The target is a bacterial cytidyltransferase-like domain-containing protein, with the sequence: MKVLTFGTFDNLHPGHIAYLSEAADMGDVTIIVARDQNVEHIKGRVPEGNEQERLLALEEVFPDATVVLGDNEDYLKPVRDAAPDVILMGYDQKLPPGVTEEDLPCPVQRAAAYNPEEYKSSLRRENG

The starting nanobody, numbered sequentially along its chain, is: QVQLVESGGGLVQPGGSLRLSCAASGSISRFLILGWYRQAPGEQRESVASMIMERLIKYADSVKGRFTISRDNAKNTVALQMNSLKPEDTAVYYCHAFTYSRGIPSEYWGQGTQVTVSS

Predicted complex (target, then binder):
Amino acid sequence: MKVLTFGTFDNLHPGHIAYLSEAADMGDVTIIVARDQNVEHIKGRVPEGNEQERLLALEEVFPDATVVLGDNEDYLKPVRDAAPDVILMGYDQKLPPGVTEEDLPCPVQRAAAYNPEEYKSSLRRENG
Amino acid sequence: QVQLVESGGGLVQPGGSLRLSCAASGSISRFLILGWYRQAPGEQRESVASMIMERLIKYADSVKGRFTISRDNAKNTVALQMNSLKPEDTAVYYCHAFTYSRGIPSEYWGQGTQVTVSS
């Protein structure tokens, strides 16, 4: 089963690792890393790590995954090129601007939310 | 259930050094992320240093070249060597561990140890 994931993956943290680990449990993972230009366009600032640094970090942490850069002009090009069986999105992740689920070539599933202990701990730390 | 206990905090002059240690109640080899966070009064908690999958070490830009994270699997400890300390390093430092097993992520935190850098 071919599983597609995507994101910026800047400054890897437990949320990224949980998401990508869930994908790895489902099958063969392709990870699409957002290009610097697209991140700046969408979020209004450049990532801390450039796209090559972010890609290399993922290849190091997930050596069995296929890691590719996104396309500057066509968000769907790397999705079509990967020809996935399923796209795994983060529990609150949004599709890129101008892309709807109807544009995607396969079904979308949502990753599990953080476990209750992790979620409660995050709220305590943020508020305390 | 894992418990994490920090030690090694204290009062130190600017330019000084401290070594923090975090003892785990169980094996640390099972954690996907081991690291250190800190929180200064009135600020949000921030990542200081982390080891990801024993393959990648990351540092906050503010501590690069001054701080070194290390681990000892035999003793189930993770350490933070802090050199060239500055007043802005004053914070409570927390040991952090993360694992993912059979579809379940789990996060663990220590109680914290105070580091104060003051002349």

All structures and binding outcomes described here are computed, and none has been measured.

With valine in place of Leu32 (CDR1) and lysine in place of Arg55 (CDR2), the nanobody ranks about level with the starting design, which remains the parent sequence. Arg55 packs against the target's Glu60 and Pro63, whereas lysine forms a salt bridge with Glu60. The shorter Val32 only grazes the target's Ile17. As the pose shifts, the binder's Ile33 gains the target's His13, but Ile33 and Ile52 lose Ile17, and Leu56 loses Val61. The new charge pair may be offset by lost packing.

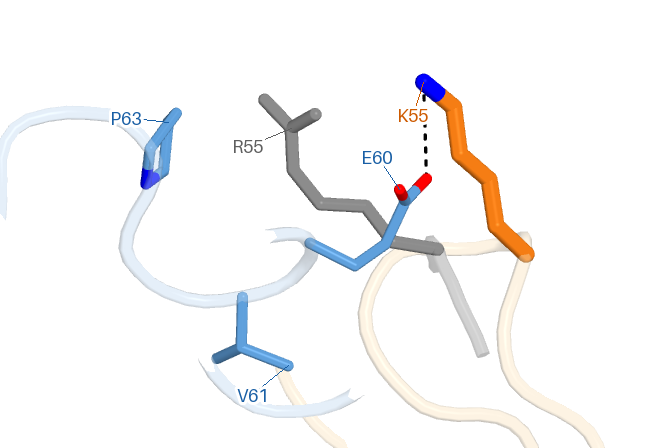
Lysine in place of Arg55 near Glu60, Val61 and Pro63, with the old side chain gray, the new one orange and target residues blue. The close-ups each come from a single predicted structure, whose polar contacts are dashed; the text counts only contacts that most of the models share.

Threonine in place of Ser106 and aspartate in place of Glu107, both in CDR3, improve the modelled interface, and this variant becomes the parent sequence. Glu107 lies near the like charge of the target's Glu118, while the shorter aspartate hydrogen bonds to the target's Tyr114 and Tyr119. Trading repulsion for hydrogen bonds is a plausible explanation. Neither residue at 106 makes steady contact, though a contribution from threonine cannot be excluded.

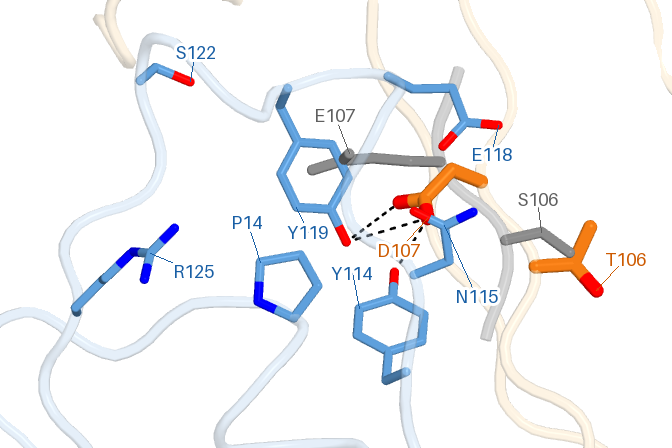
Aspartate in place of Glu107 and threonine in place of Ser106, with the target's Tyr114, Glu118 and Tyr119.

A variant with leucine in place of His96 and isoleucine in place of Phe98, also in CDR3, scores far below the parent sequence and is dropped. His96 only brushes the target's Pro14 and Tyr119, but Phe98 packs against Pro14, Ile17 and Ala18 on a helix and Tyr114 on a loop. The variant cannot be placed reliably on the target. Isoleucine may be unable to span the ring's pocket, although either substitution could be responsible.

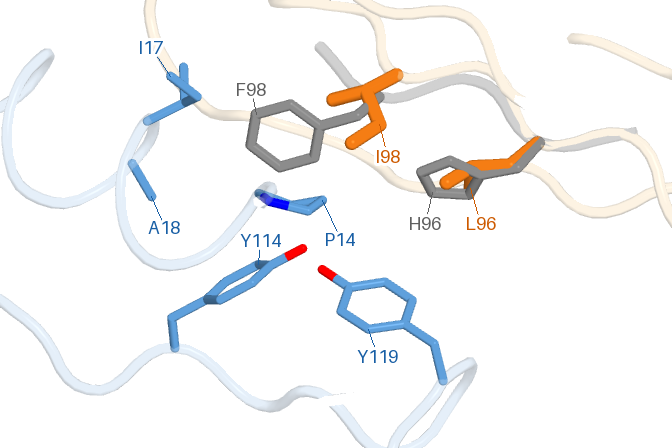
Isoleucine in place of Phe98 and leucine in place of His96, laid onto the parent pose near the target's Pro14, Ile17 and Tyr114.

Proline in place of Phe98, with arginine in place of Tyr100, is expected to give a much weaker binder and is not kept. The parent's Tyr100 rests on the target's Ala18, Ser21 and Glu22, so both aromatic contacts along this helix are removed together. No dependable pose emerges. Proline may also distort the base of CDR3.

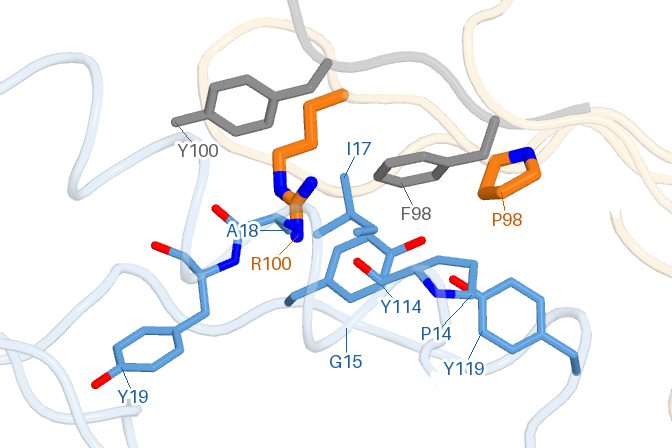
Arginine in place of Tyr100 and proline in place of Phe98, laid onto the parent pose beside the target's Pro14, Ile17 and Ala18.

The modelled interface deteriorates sharply with leucine in place of Ile33 and glutamate in place of Phe98, so the parent sequence stands. Ile33, in CDR1, shares the target's Pro14 and Ile17 with Phe98. The variant's pose is uncertain, but burying a carboxylate on this nonpolar patch would probably cost more than exchanging one aliphatic side chain for another.

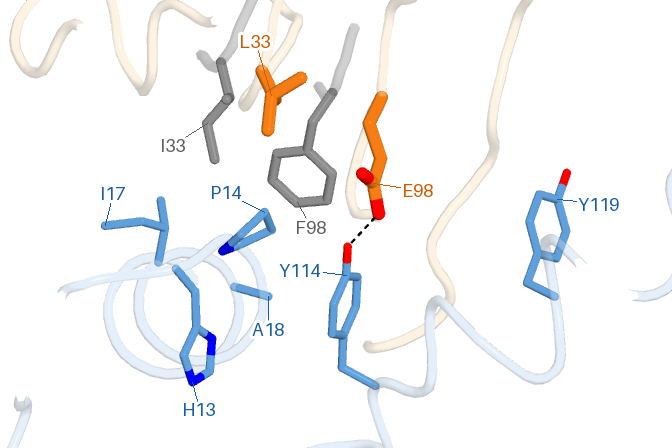
Glutamate in place of Phe98 and leucine in place of Ile33, with the target's Pro14, Ile17, Ala18 and Tyr114.

Combining methionine in place of His96 with histidine in place of Tyr100 gives a variant that ranks far lower and is set aside. His100 retains packing on the target's Ala18, Ser21 and Glu22 and adds a hydrogen bond to the Ala18 backbone. Met96 has no steady contact, and the binder's Lys58 loses the target's Asn11. These small differences do not readily explain so large a fall.

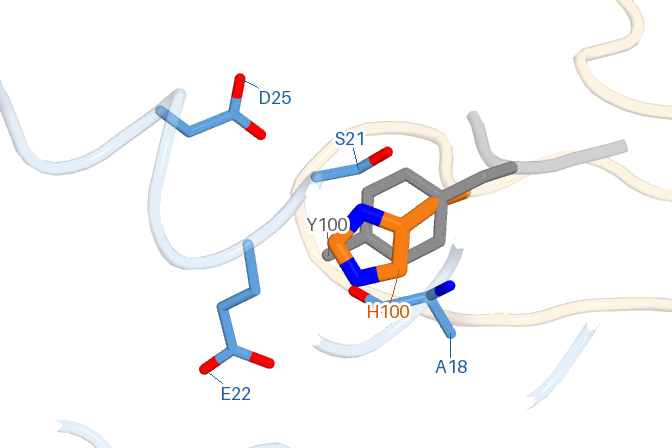
Histidine in place of Tyr100, facing the target's Ala18, Ser21 and Glu22.

Asparagine in place of Phe98, together with arginine in place of Tyr100, scores far below the parent sequence and is discarded. Both rings are again lost from the target helix, and the pose is unresolved. Arginine might in principle pair with the target's Glu22, but a small polar amide seems a poor match for Pro14 and Ile17.

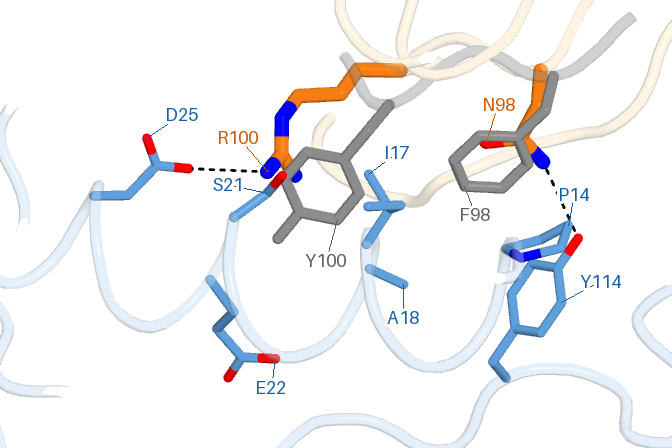
Arginine in place of Tyr100 and asparagine in place of Phe98, with the target's Pro14, Ile17, Ala18 and Glu22.

With glycine in place of Pro105 in CDR3, the nanobody is expected to be a much weaker binder, and the parent sequence is retained. Proline packs on the target's Tyr114, whereas the glycine variant has no well-defined pose. Glycine offers no side chain to that ring and allows far more backbone motion, and either effect could matter.

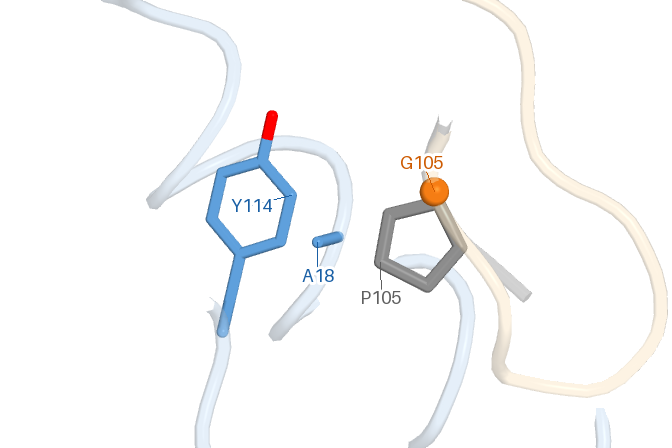
Glycine in place of Pro105, laid onto the parent pose beside the target's Ala18 and Tyr114.

Valine in place of His96 and methionine in place of Pro105 make the modelled interface deteriorate greatly, and neither is kept. Val96 has no steady contact, while Met105 reaches beyond the target's Tyr114 to Ile17 and Ala18. The pose shifts and the binder's Tyr100 gains packing and a hydrogen bond with the target's Asp25, but Phe98 loses Ile17 and Ala18, and Leu32 loses Ile17. Methionine may be competing for the surface that Phe98 occupies.

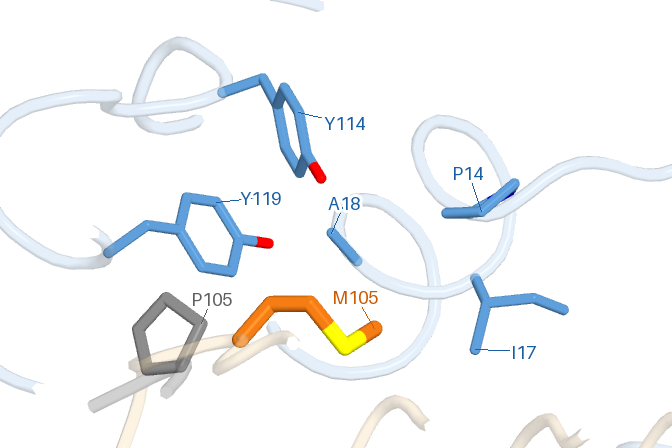
Methionine in place of Pro105, with the target's Ile17, Ala18 and Tyr114.

Leucine in place of Lys58, in CDR2, ranks higher and is carried into the parent sequence. Lysine packs only on the target's Asn11, and leucine keeps this contact while adding the neighbouring Leu12. Since the binder's Ile52 also meets Leu12, the substitution probably extends an existing hydrophobic cluster, while removing a charge from its edge.

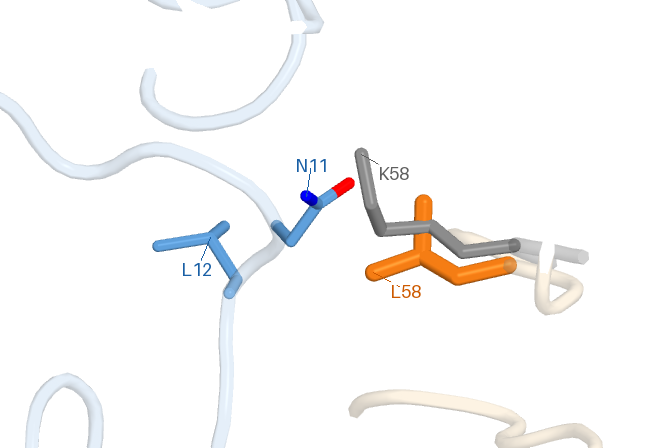
Leucine in place of Lys58, beside the target's Asn11 and Leu12.

Tyrosine in place of Asp107 ranks far lower and is not adopted. The aspartate's hydrogen bond to the target's Tyr114 gives way to packing on Pro14, Tyr114 and Tyr119, and the pose shifts. The wider contact apparently does not compensate for the lost bond and the room the ring demands.

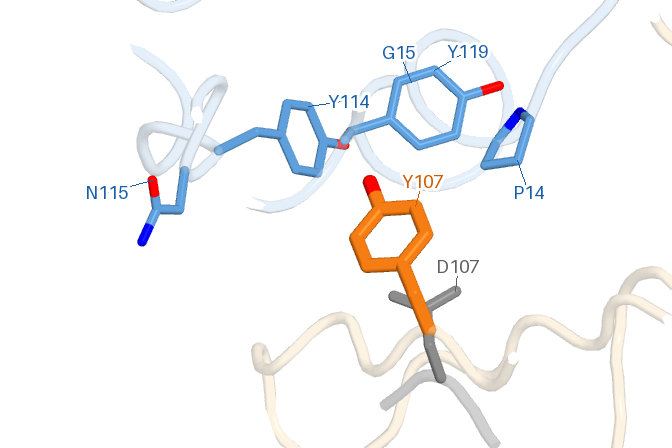
Tyrosine in place of Asp107, among the target's Pro14, Tyr114 and Tyr119.

A much weaker binder is predicted with glycine in place of Leu56 and tyrosine in place of Phe98, leaving the parent sequence unchanged. Leu56, in CDR2, packs on Ala57 and Val61 of another target helix, which glycine has no side chain to cover. Tyrosine keeps the ring at 98 but brings a hydroxyl to a largely nonpolar site. Without a trustworthy pose, the two effects cannot be told apart.

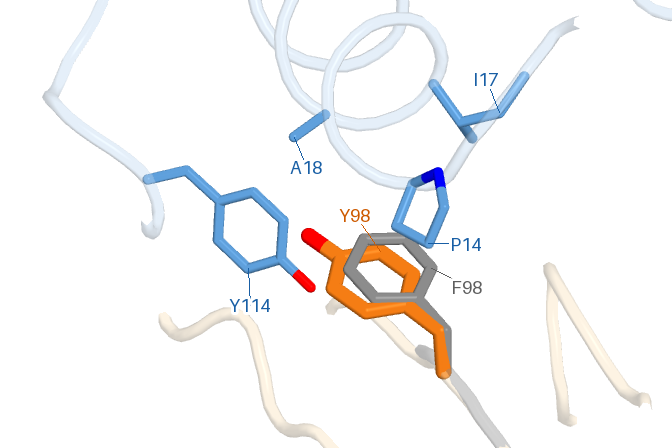
Tyrosine in place of Phe98, laid onto the parent pose near the target's Pro14, Ile17, Ala18 and Tyr114.

Asparagine in place of Tyr100 scores below the parent sequence and is not retained. Tyrosine packs on the target's Ser21 and Glu22, whereas asparagine, in a shifted pose, hydrogen bonds to Ser21 and the Ala18 backbone. This single substitution suggests that a broad ring against the helix is worth more than hydrogen bonds that water could also supply.

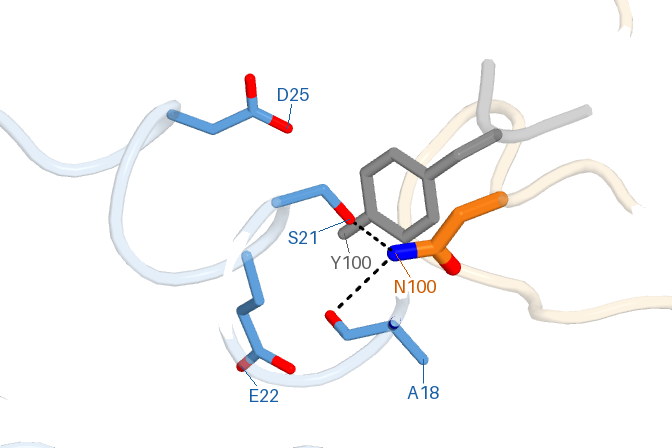
Asparagine in place of Tyr100, with the target's Ala18, Ser21 and Glu22.

With valine in place of Arg55 and leucine in place of Asp107, the modelled interface deteriorates markedly, and the variant is dropped. Valine still touches the target's Glu60 but loses Pro63, and offers no positive charge to the glutamate. Leucine packs on the target's Pro14 and cannot hydrogen bond to Tyr114. The result agrees with a preference for aspartate at 107, although position 55 may share the cost.

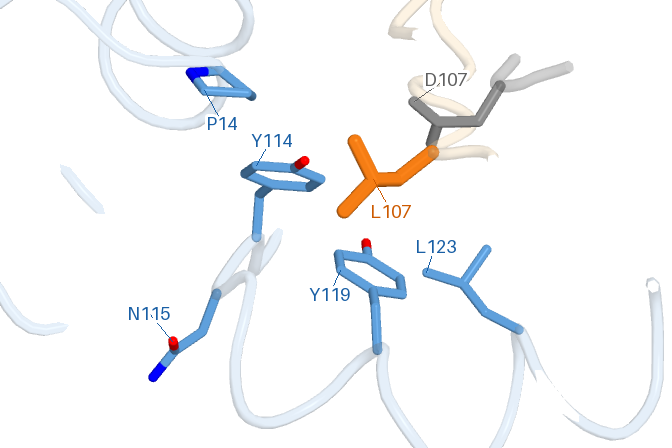
Leucine in place of Asp107, near the target's Pro14, Tyr114 and Tyr119.

Tryptophan in place of Met53 and phenylalanine in place of Leu56, both in CDR2, rank far lower and are set aside. Met53 packs on the target's Val61 and Phe62, but tryptophan scarcely reaches Val61. Phe56 keeps the target's Ala57 and exchanges Val61 for Arg125 as the pose shifts. The rings together seem too bulky to settle around Val61.

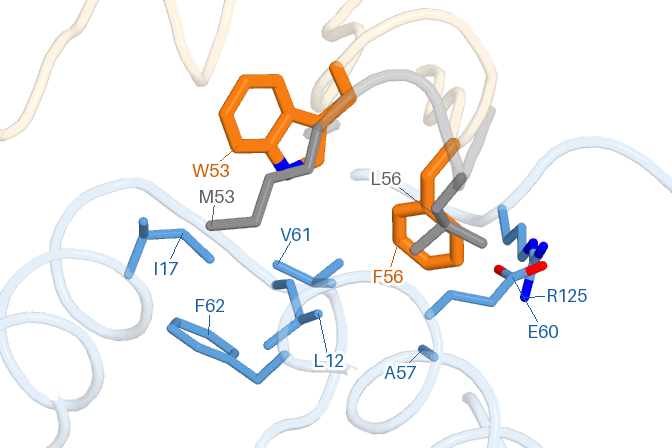
Phenylalanine in place of Leu56 and tryptophan in place of Met53, with the target's Ala57, Val61, Phe62 and Arg125.

Asparagine in place of Leu32 and alanine in place of Pro105 yield a variant that scores above the parent sequence and replaces it. Asn32 makes only glancing contact with the target's Ile17, where leucine had packed, and Ala105 preserves the packing on Tyr114. The contacts do not explain the gain, and neither substitution is tested alone. Set against glycine and methionine, alanine does suggest that a compact side chain suits position 105.

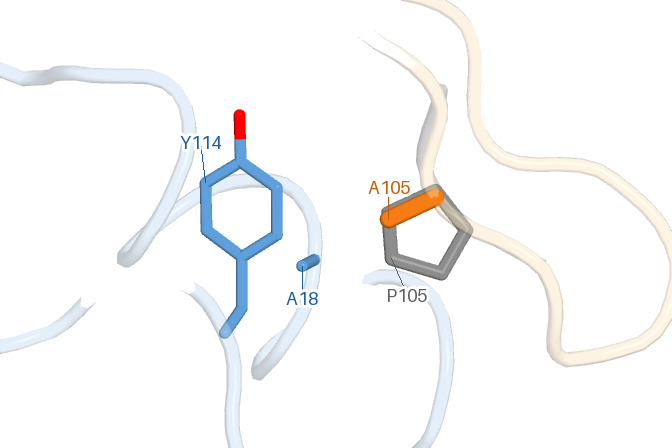
Alanine in place of Pro105, beside the target's Ala18 and Tyr114.

This variant is the best overall. It carries Asn32, Leu58, Ala105, Thr106 and Asp107, ranks far above the starting design and has a confidently predicted interface. Its sequence is: QVQLVESGGGLVQPGGSLRLSCAASGSISRFNILGWYRQAPGEQRESVASMIMERLILYADSVKGRFTISRDNAKNTVALQMNSLKPEDTAVYYCHAFTYSRGIATDYWGQGTQVTVSS

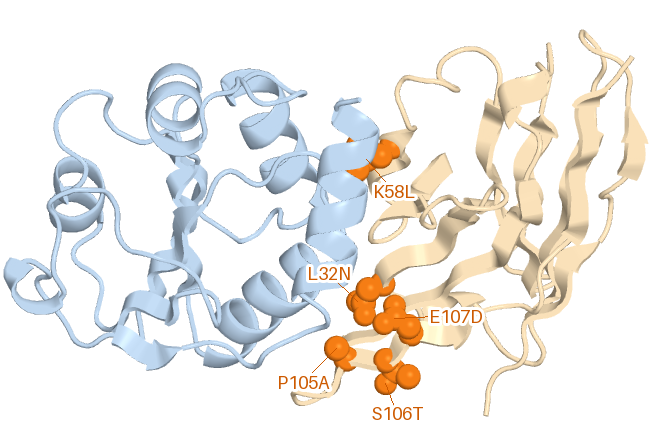
The final complex, with the target pale blue, the binder pale orange and side chains that differ from the start as orange spheres.

The predictions favor a binder that covers the target's Pro14, Ile17 and Ala18 with nonpolar side chains, here Ile33 and Phe98, and lays the ring of Tyr100 along Ser21 and Glu22. Every variant lacking Phe98 ranks far lower, though each carries a second substitution, and the same holds for His96. In CDR2, the aliphatic side chains of Ile52, Met53, Leu56 and Leu58 suit the surface formed by the target's Leu12, Ala57, Val61 and Phe62, with a long basic residue at 55 beside Glu60. The target's Tyr114 is best met by a compact side chain at 105 and a short hydrogen-bonding aspartate at 107, while position 32 need not be hydrophobic. The predictions argue against glycine or a long side chain at 105, bulky residues at 107, paired aromatic rings at 53 and 56, and giving up aromatic packing at 100 for extra hydrogen bonds.